The target, a putative type VI secretion protein from Escherichia coli: MNIVECYMPVFKLISSVRVFPEEYSDYDSTRKNIINTVEEAVRNSEKMSLSDSELDAAFYAVIVMLDEAILCSELPCRKEWRDNLLQIKYFGHSTGGVEFFYKLDKVIESGSQAGWVFLLCLLLGFQR

The starting binder, a nanobody: QVQLQESGGGLVQAGGSLRLSCAASGHTSDFQAMGWFRQAPGKEREFVGAIRLLSGKTSYADSVKDRFTISRDNAKNTVYLEMNNLKPEDTAVYYCAANIYYSGRVSSESTYNYWGQGTQVTVSS

In silico complex, binder last:
Amino acid sequence: MNIVECYMPVFKLISSVRVFPEEYSDYDSTRKNIINTVEEAVRNSEKMSLSDSELDAAFYAVIVMLDEAILCSELPCRKEWRDNLLQIKYFGHSTGGVEFFYKLDKVIESGSQAGWVFLLCLLLGFQR
Amino acid sequence: QVQLQESGGGLVQAGGSLRLSCAASGHTSDFQAMGWFRQAPGKEREFVGAIRLLSGKTSYADSVKDRFTISRDNAKNTVYLEMNNLKPEDTAVYYCAANIYYSGRVSSESTYNYWGQGTQVTVSS
């Protein structure tokens, strides 16, 4: 199992949220579902032989992608989500697009497996 | 309101063993990792080991690898440091630390938001 495969349930869930937003109208249940899915992916990724920087980079990319995808979606609860960003929960601050691309450059430079996670997050989080 | 309490320190002869405990109280449900650091007199505080609480994965400094083991009580936010084959250079104040923000950099002091008061470990030759 590679790190992209660890996060595949997150990518599938956010894709479903974007395609069927009416199935995710309740904020509390939707947020719990997304957090549980992310944290299971993190648990699995931490059991792999990856460096701390690879783990950090992949998780960062996924959290930024989730916030962007939800805020740009047609979810009824996106206003509640804006007040409760995952970036704030997990990092204590929100990050900008410049930081995202800077981290992507560092991951590509190192040849890290996290590069594929970044690229997939870019495709899923920044498409409208 | 979060508090970390180390216990189990003391005096032990070289080659001996000691088990430290770190009990966490307060709003501990958001903890992502717990770590152990140590500081010998006149030296900078250094990383000993850490455990990632979601996965149970442990990491260790090279100087203690294969001699020290970190474990946790799954029902409590309590972690243990089992120290075996102790050497005089292991003499230090041992600190427990915890963080609430995710970081893969578990060996860095700056990762940790909360710190205990420390417990003295003295290894006699």
């Amino acid at each position: 199992m590679n790190i992209v495969e660890c996060y595949m349930p997150v990518f599938k869930l956010i894709s479903s949220v974007r395609v069927f937003p009416e199935e995710y109208s309740d904020y509390d249940s939707t947020r719990k579902n997304i957090i549980n899915t992310v944290e299971e992916a993190v648990r699995n990724s931490e059991k792999m032989s990856l460096s701390d920087s690879e783990l950090d980079a992949a998780f960062y990319a996924v959290i930024v992608m989730l916030d962007e995808a939800i805020l740009c979606s047609e979810l009824p609860c996106r206003k509640e989500w804006r007040d409760n960003l995952l970036q704030i929960k997990y990092f204590g601050h929100s990050t900008g697009g410049v930081e995202f691309f800077y981290k992507l450059d560092k991951v590509i430079e190192s040849g890290s497996q996290a590069g594929w996670v970044f690229l997939l997050c870019l495709l899923l989080g920044f498409q409208r | 309101q979060v508090q970390l309490q180390e216990s189990g320190g003391g005096l032990v002869q070289a080659g001996g063993s000691l088990r430290l405990s770190c009990a966490a109280s307060g709003h501990t449900s958001d903890f992502q990792a717990m770590g152990w650091f140590r500081q010998a007199p006149g030296k900078e505080r250094e990383f000993v080991g850490a455990i990632r609480l979601l996965s149970g994965k442990t990491s260790y400094a090279d100087s203690v690898k294969d001699r020290f083991t970190i474990s946790r009580d799954n029902a409590k936010n309590t972690v243990y440091l089992e120290m075996n084959n102790l050497k005089p250079e292991d003499t230090a104040v041992y600190y427990c630390a915890a963080n609430i923000y995710y970081s893969g950099r578990v060996s860095s002091e700056s990762t940790y938001n909360y710190w205990g008061q420390g417990t003295q470990v003295t290894v006699s030759s």

The site is mostly helical. The target offers acidic E39, E46, D52 and D56, basic R43 and K89, and nonpolar surface from V42, L55, F59, Y90 and F91. The nanobody meets it mainly with CDR2 and CDR3. Numbering is sequential along each chain and follows no antibody scheme.

All structures and outcomes here are computed, not measured. Each trial alters the parent, the best design so far, and only an improvement replaces it.

## Trial 1

Can I order K57->R/S103->I without worrying about losing binding? No, predicted binding drops. Binder K57 hydrogen-bonds to the backbone of target E46 and M48, while binder S103 grazes target D56. The variant cannot be placed reliably, so the responsible change is unclear.

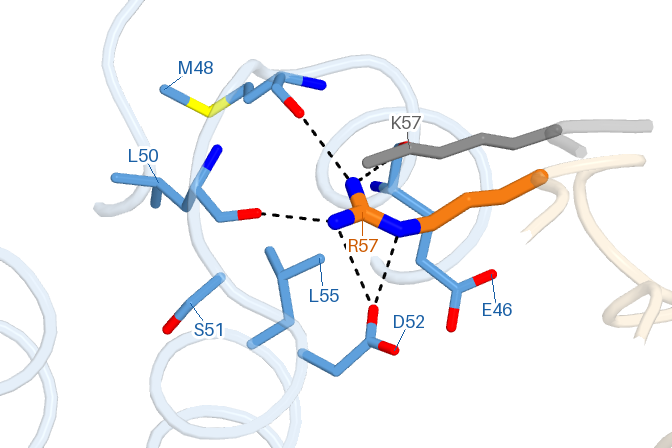
K57->R near target E46, M48 and D52, with the old side chain gray, the new one orange and target residues blue. Throughout, dashed lines are the polar contacts of just the one model drawn; the description keeps to bonds found in a majority of the models.

## Trial 2

Is S55->Y/R105->P tolerated without loss of affinity? No, predicted affinity falls sharply, and no dependable pose emerges. Binder S55 sits against target R43 and K47 and hydrogen-bonds to E46. Tyrosine may crowd that spot, or proline may distort CDR3.

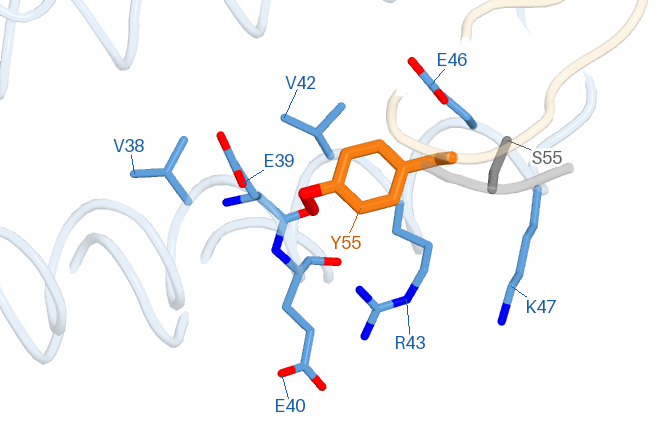
S55->Y near target R43, E46 and K47.

## Trial 3

What's L54->Q/S103->K likely to do to binding? It is predicted to diminish it. Binder L54 rests on target E39 and V42, whereas glutamine finds no lasting partner. The nanobody docks differently, with its new K103 against target E39.

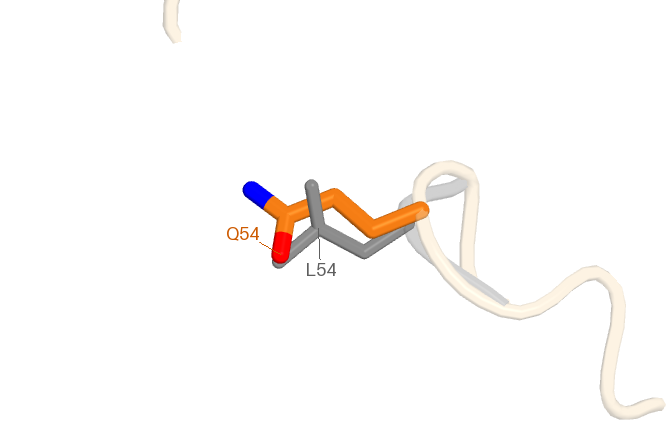
L54->Q, with the old binder laid onto the new pose.

## Trial 4

Would the R105->Q variant hurt the binder's grip? No, predicted binding holds steady. Arginine only brushes target D52 and D56, and glutamine brushes these and S53, so the positive charge apparently adds little. The parent keeps R105.

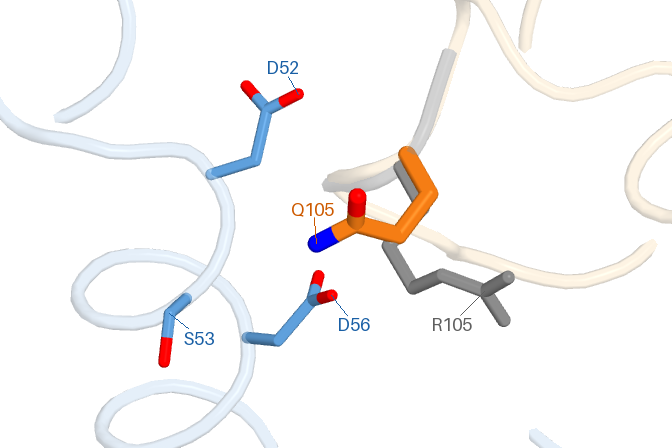
R105->Q beside target D52, S53 and D56.

## Trial 5

Can I order Y102->L/R105->Y without risking binding? No, expect a large drop, with no reliable pose. Binder Y102 lies against target V42 and F59, hydrogen-bonds to E46 and pairs backbones with Y90. Leucine lacks its ring and hydroxyl, a plausible cost, though binder Y105 may also interfere.

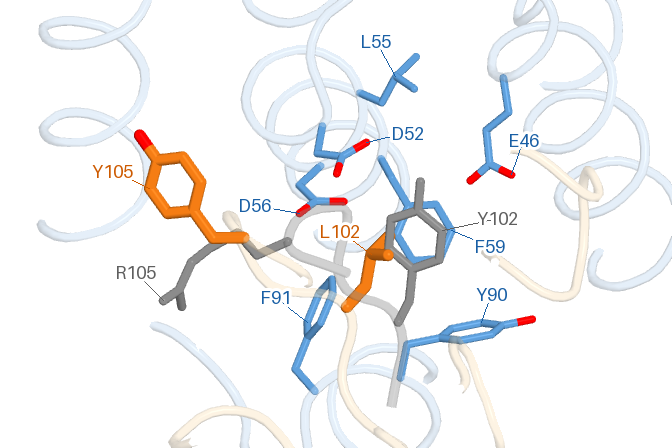
Y102->L/R105->Y among target E46, D56, F59 and Y90.

## Trial 6

Is R105->H/S110->E tolerated without loss of affinity? Yes, and predicted affinity even improves. Unlike the loosely held arginine, binder H105 settles against target D52 and hydrogen-bonds to D56. Binder position 110 makes no steady contact before or after, so histidine is the likelier contributor, though untested alone. Both changes enter the parent.

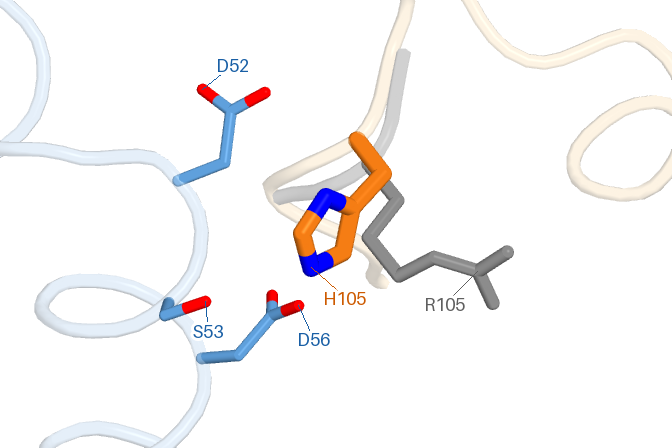
R105->H beside target D52, S53 and D56.

## Trial 7

What's L54->E/H105->F likely to do to binding? A steep loss is predicted, and the pose becomes uncertain. Glutamate would bring negative charge near target E39, while phenylalanine cannot reproduce histidine's hydrogen bond to target D56.

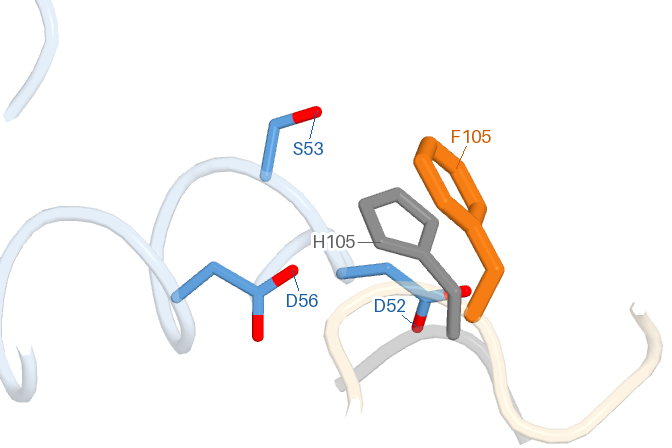
H105->F near target D52 and D56, with the variant laid onto the parent's pose.

## Trial 8

Would L54->H/G104->A hurt the binder's grip? No, it is predicted to improve it. Binder H54 still contacts target E39 and V42, though without the parent's backbone hydrogen bond to R43. Binder A104 keeps glycine's backbone bond to target D56 and adds contact with D52 and L55, perhaps filling a small gap. The gain comes even as binder R52 loses its salt bridge to target E46. Both changes carry forward.

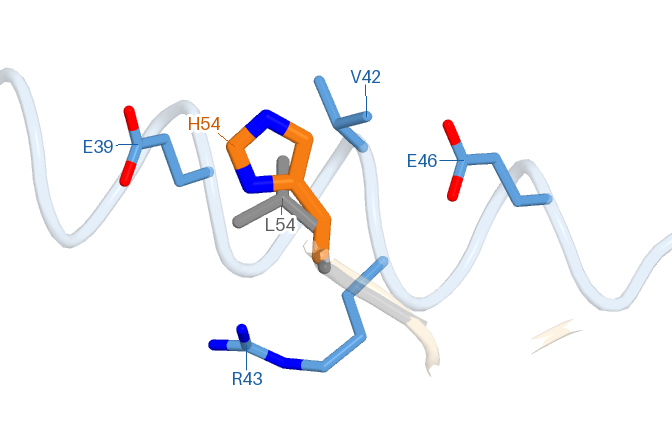
L54->H near target E39, V42 and R43.

## Trial 9

Can I order S55->G/Y102->R without losing binding? No, modelled binding drops. Binder R102 forms a salt bridge with target E46 and retains F59 and Y90, but leaves V42. Binder G55 loses target R43 and bonds to E46 through its backbone. Nearby, binder K57 gains contacts with target D52 and L55 as binder A104 loses them. The new salt bridges apparently cannot repay the lost packing.

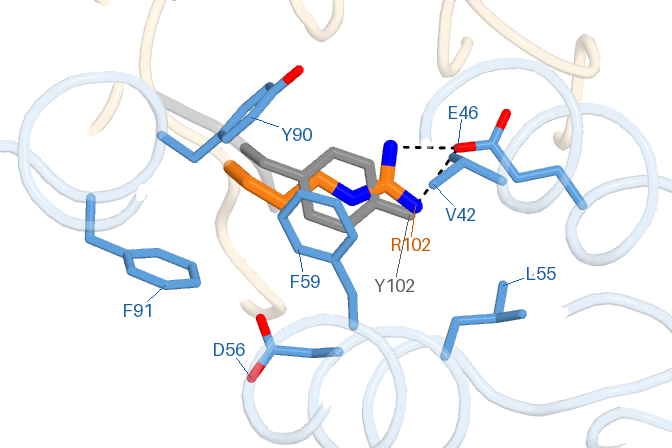
Y102->R among target V42, E46, F59 and Y90.

## Trial 10

Is A104->K/H105->K tolerated without loss of affinity? No, predicted affinity plunges, leaving no trustworthy pose. Lysines might seem suited to target D52 and D56, but alanine and histidine already fit closely there, and long side chains may lack room.

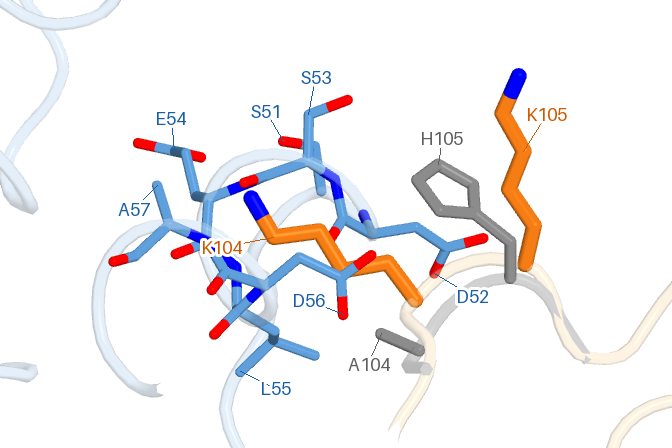
A104->K/H105->K near target D52, L55 and D56, with the variant laid onto the parent's pose.

## Trial 11

What's D30->N/Y102->V likely to do to binding? It is expected to weaken it greatly, and no clear pose remains. Asparagine removes the charge that pairs binder D30 with target K89. Valine is probably too short to span target V42, E46 and F59 as tyrosine does.

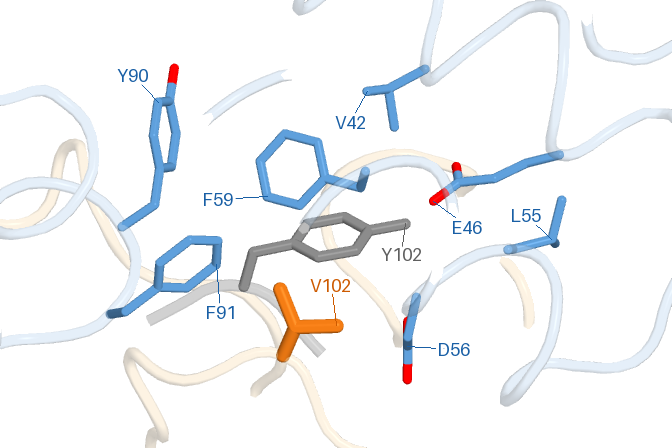
Y102->V among target V42, E46 and F59.

## Trial 12

Would T111->I hurt the binder's grip? No, predicted binding improves. Neither residue touches the target steadily. Binder S55 gains packing against target E46, but the contacts do not explain how the change helps. I111 joins the parent.

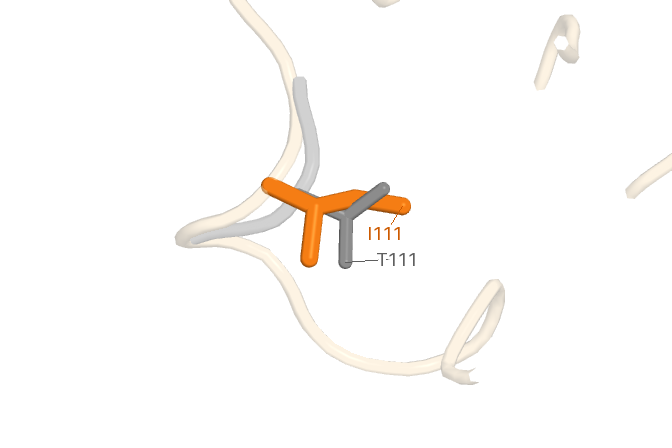
T111->I, with no target residue close enough to draw.

## Trial 13

Can I order M34->T/H54->L without sacrificing binding? No, computed binding drops. Binder position 34 stays off the interface. Leucine keeps contact with target E39 and V42 but loses the backbone hydrogen bond to R43 that histidine now makes. An earlier parent makes that bond with leucine, so the explanation is incomplete.

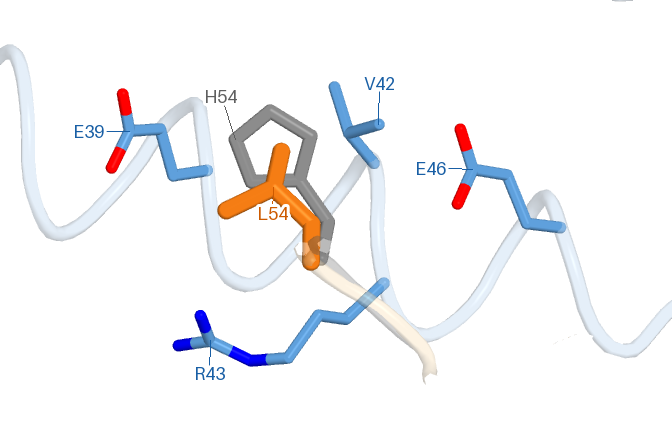
H54->L near target E39, V42 and R43.

## Trial 14

Is R52->T/Y101->M tolerated without loss of affinity? No, a large loss is predicted, with no settled pose. Threonine cannot replace binder R52's salt bridge to target D52, and methionine lacks the flat ring that covers target Y90, F91 and G92. Either could matter.

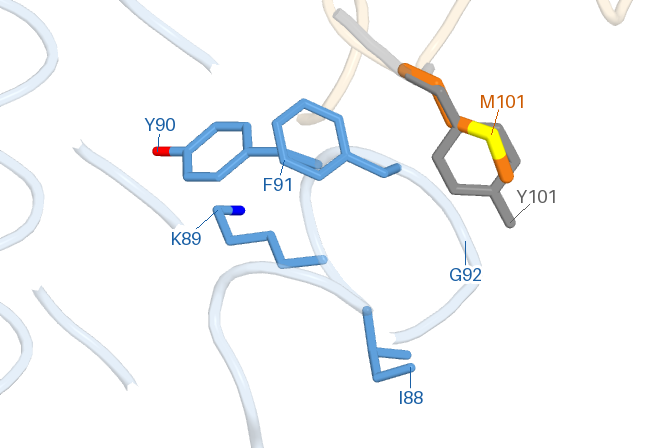
Y101->M beside target Y90, F91 and G92.

## Trial 15

What's I100->D/Y102->E likely to do to binding? Modelled binding falls steeply, and placement is unreliable. Binder I100 only skims target K89. Glutamate at binder position 102 would trade aromatic packing for a negative charge near target E46 and D56, probably inviting repulsion.

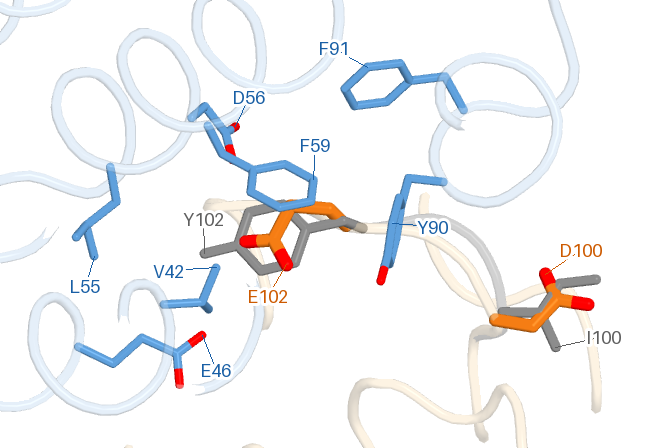
I100->D/Y102->E with target E46, D56 and F59, the variant laid onto the parent's pose.

## Trial 16

Would S55->G/Y101->F hurt the binder's grip? Yes, it is predicted to weaken it severely. Phenylalanine keeps tyrosine's contacts with target Y90, F91 and G92, but glycine loses E46 and scarcely reaches R43. Hydrogen bonds from binder H54 to target R43 and binder Y102 to target E46 also vanish, suggesting wider loosening despite new packing by binder Q32 and K57.

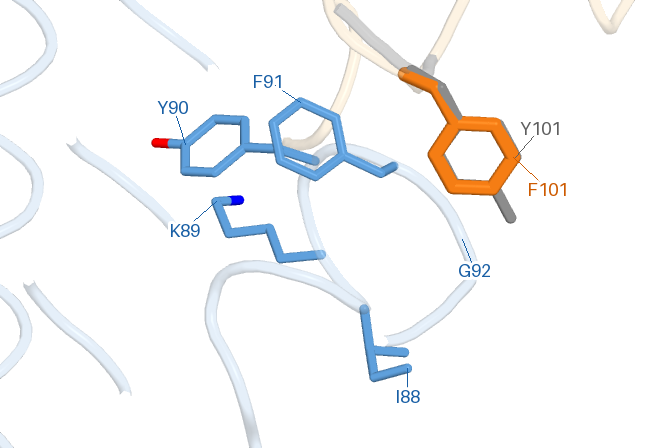
Y101->F beside target Y90, F91 and G92.

## Trial 17

Can I order Q32->F/M34->T without worrying about binding? Yes, binding is expected to hold steady. Binder F32 rests on target Y90, which glutamine only grazes, while binder T34 makes no steady contact. That gain may be offset as binder D30, H54 and Y102 lose, respectively, their salt bridge to target K89, packing against V42 and hydrogen bond to E46. The parent stays.

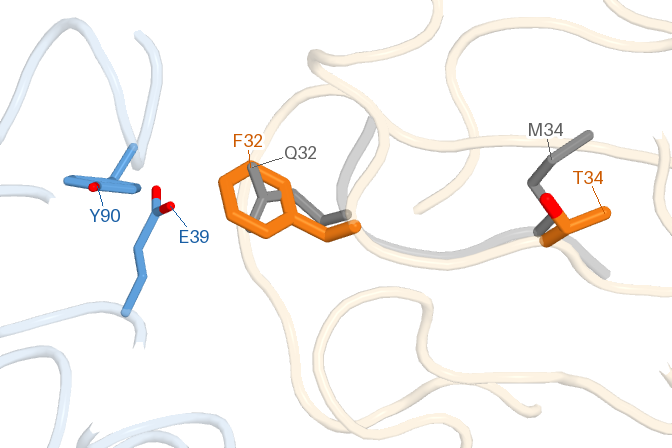
Q32->F/M34->T with target E39 and Y90.

## Trial 18

Is Y101->F/Y102->F tolerated without loss of affinity? No, predicted affinity drops heavily. Both rings keep their packing, and binder F102 also touches target D56, but the hydrogen bond to E46 is gone. Binder H54 loses its hold on target V42 and R43. Only two hydroxyls are removed, so at least one appears important.

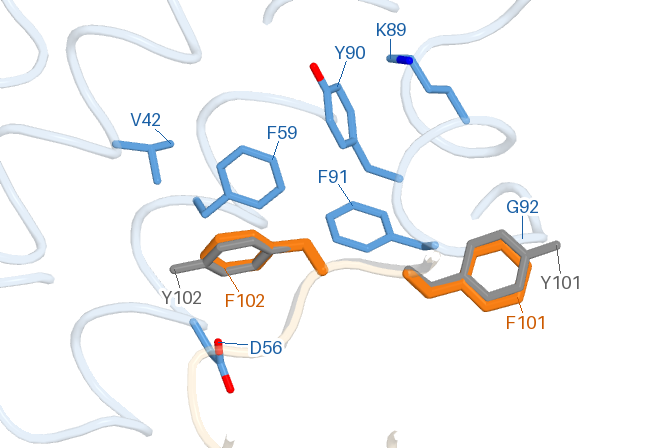
Y101->F/Y102->F among target V42, F59, Y90 and F91.

## What the target wants

The best design carries L54->H/G104->A/R105->H/S110->E/T111->I. It is predicted to bind far better than the start, with a confidently modelled interface.

Its sequence: QVQLQESGGGLVQAGGSLRLSCAASGHTSDFQAMGWFRQAPGKEREFVGAIRLHSGKTSYADSVKDRFTISRDNAKNTVYLEMNNLKPEDTAVYYCAANIYYSAHVSSEEIYNYWGQGTQVTVSS

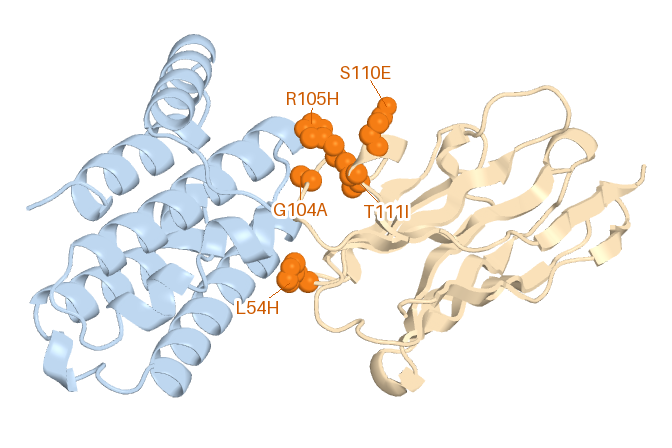
The whole final complex, with the target pale blue, the binder pale orange and side chains that differ from the start as orange spheres.

In CDR3, the predictions favor tyrosine at binder position 101, over target Y90, F91 and G92, and at 102, between target V42, E46 and F59. Every variant replacing either fares worse, although each carries two changes. Along target D52, L55 and D56, they favor a small alanine at binder position 104 and a hydrogen-bonding histidine at 105.

In CDR2, they favor binder H54 against target E39 and V42, a small polar S55 and a backbone-binding K57 toward target E46, and a positive R52 toward target D52. Away from the interface, binder I111 helps for unexplained reasons, while E110 is never tested alone.

The predictions argue against acids at binder positions 54 and 102, bulky residues or glycine at 55, and removing both tyrosine hydroxyls, though these cautions rest on paired changes. They also disfavor lysines at 104 and 105 together: on this acidic site, close fit and well-placed hydrogen bonds appear to count for more than added positive charge.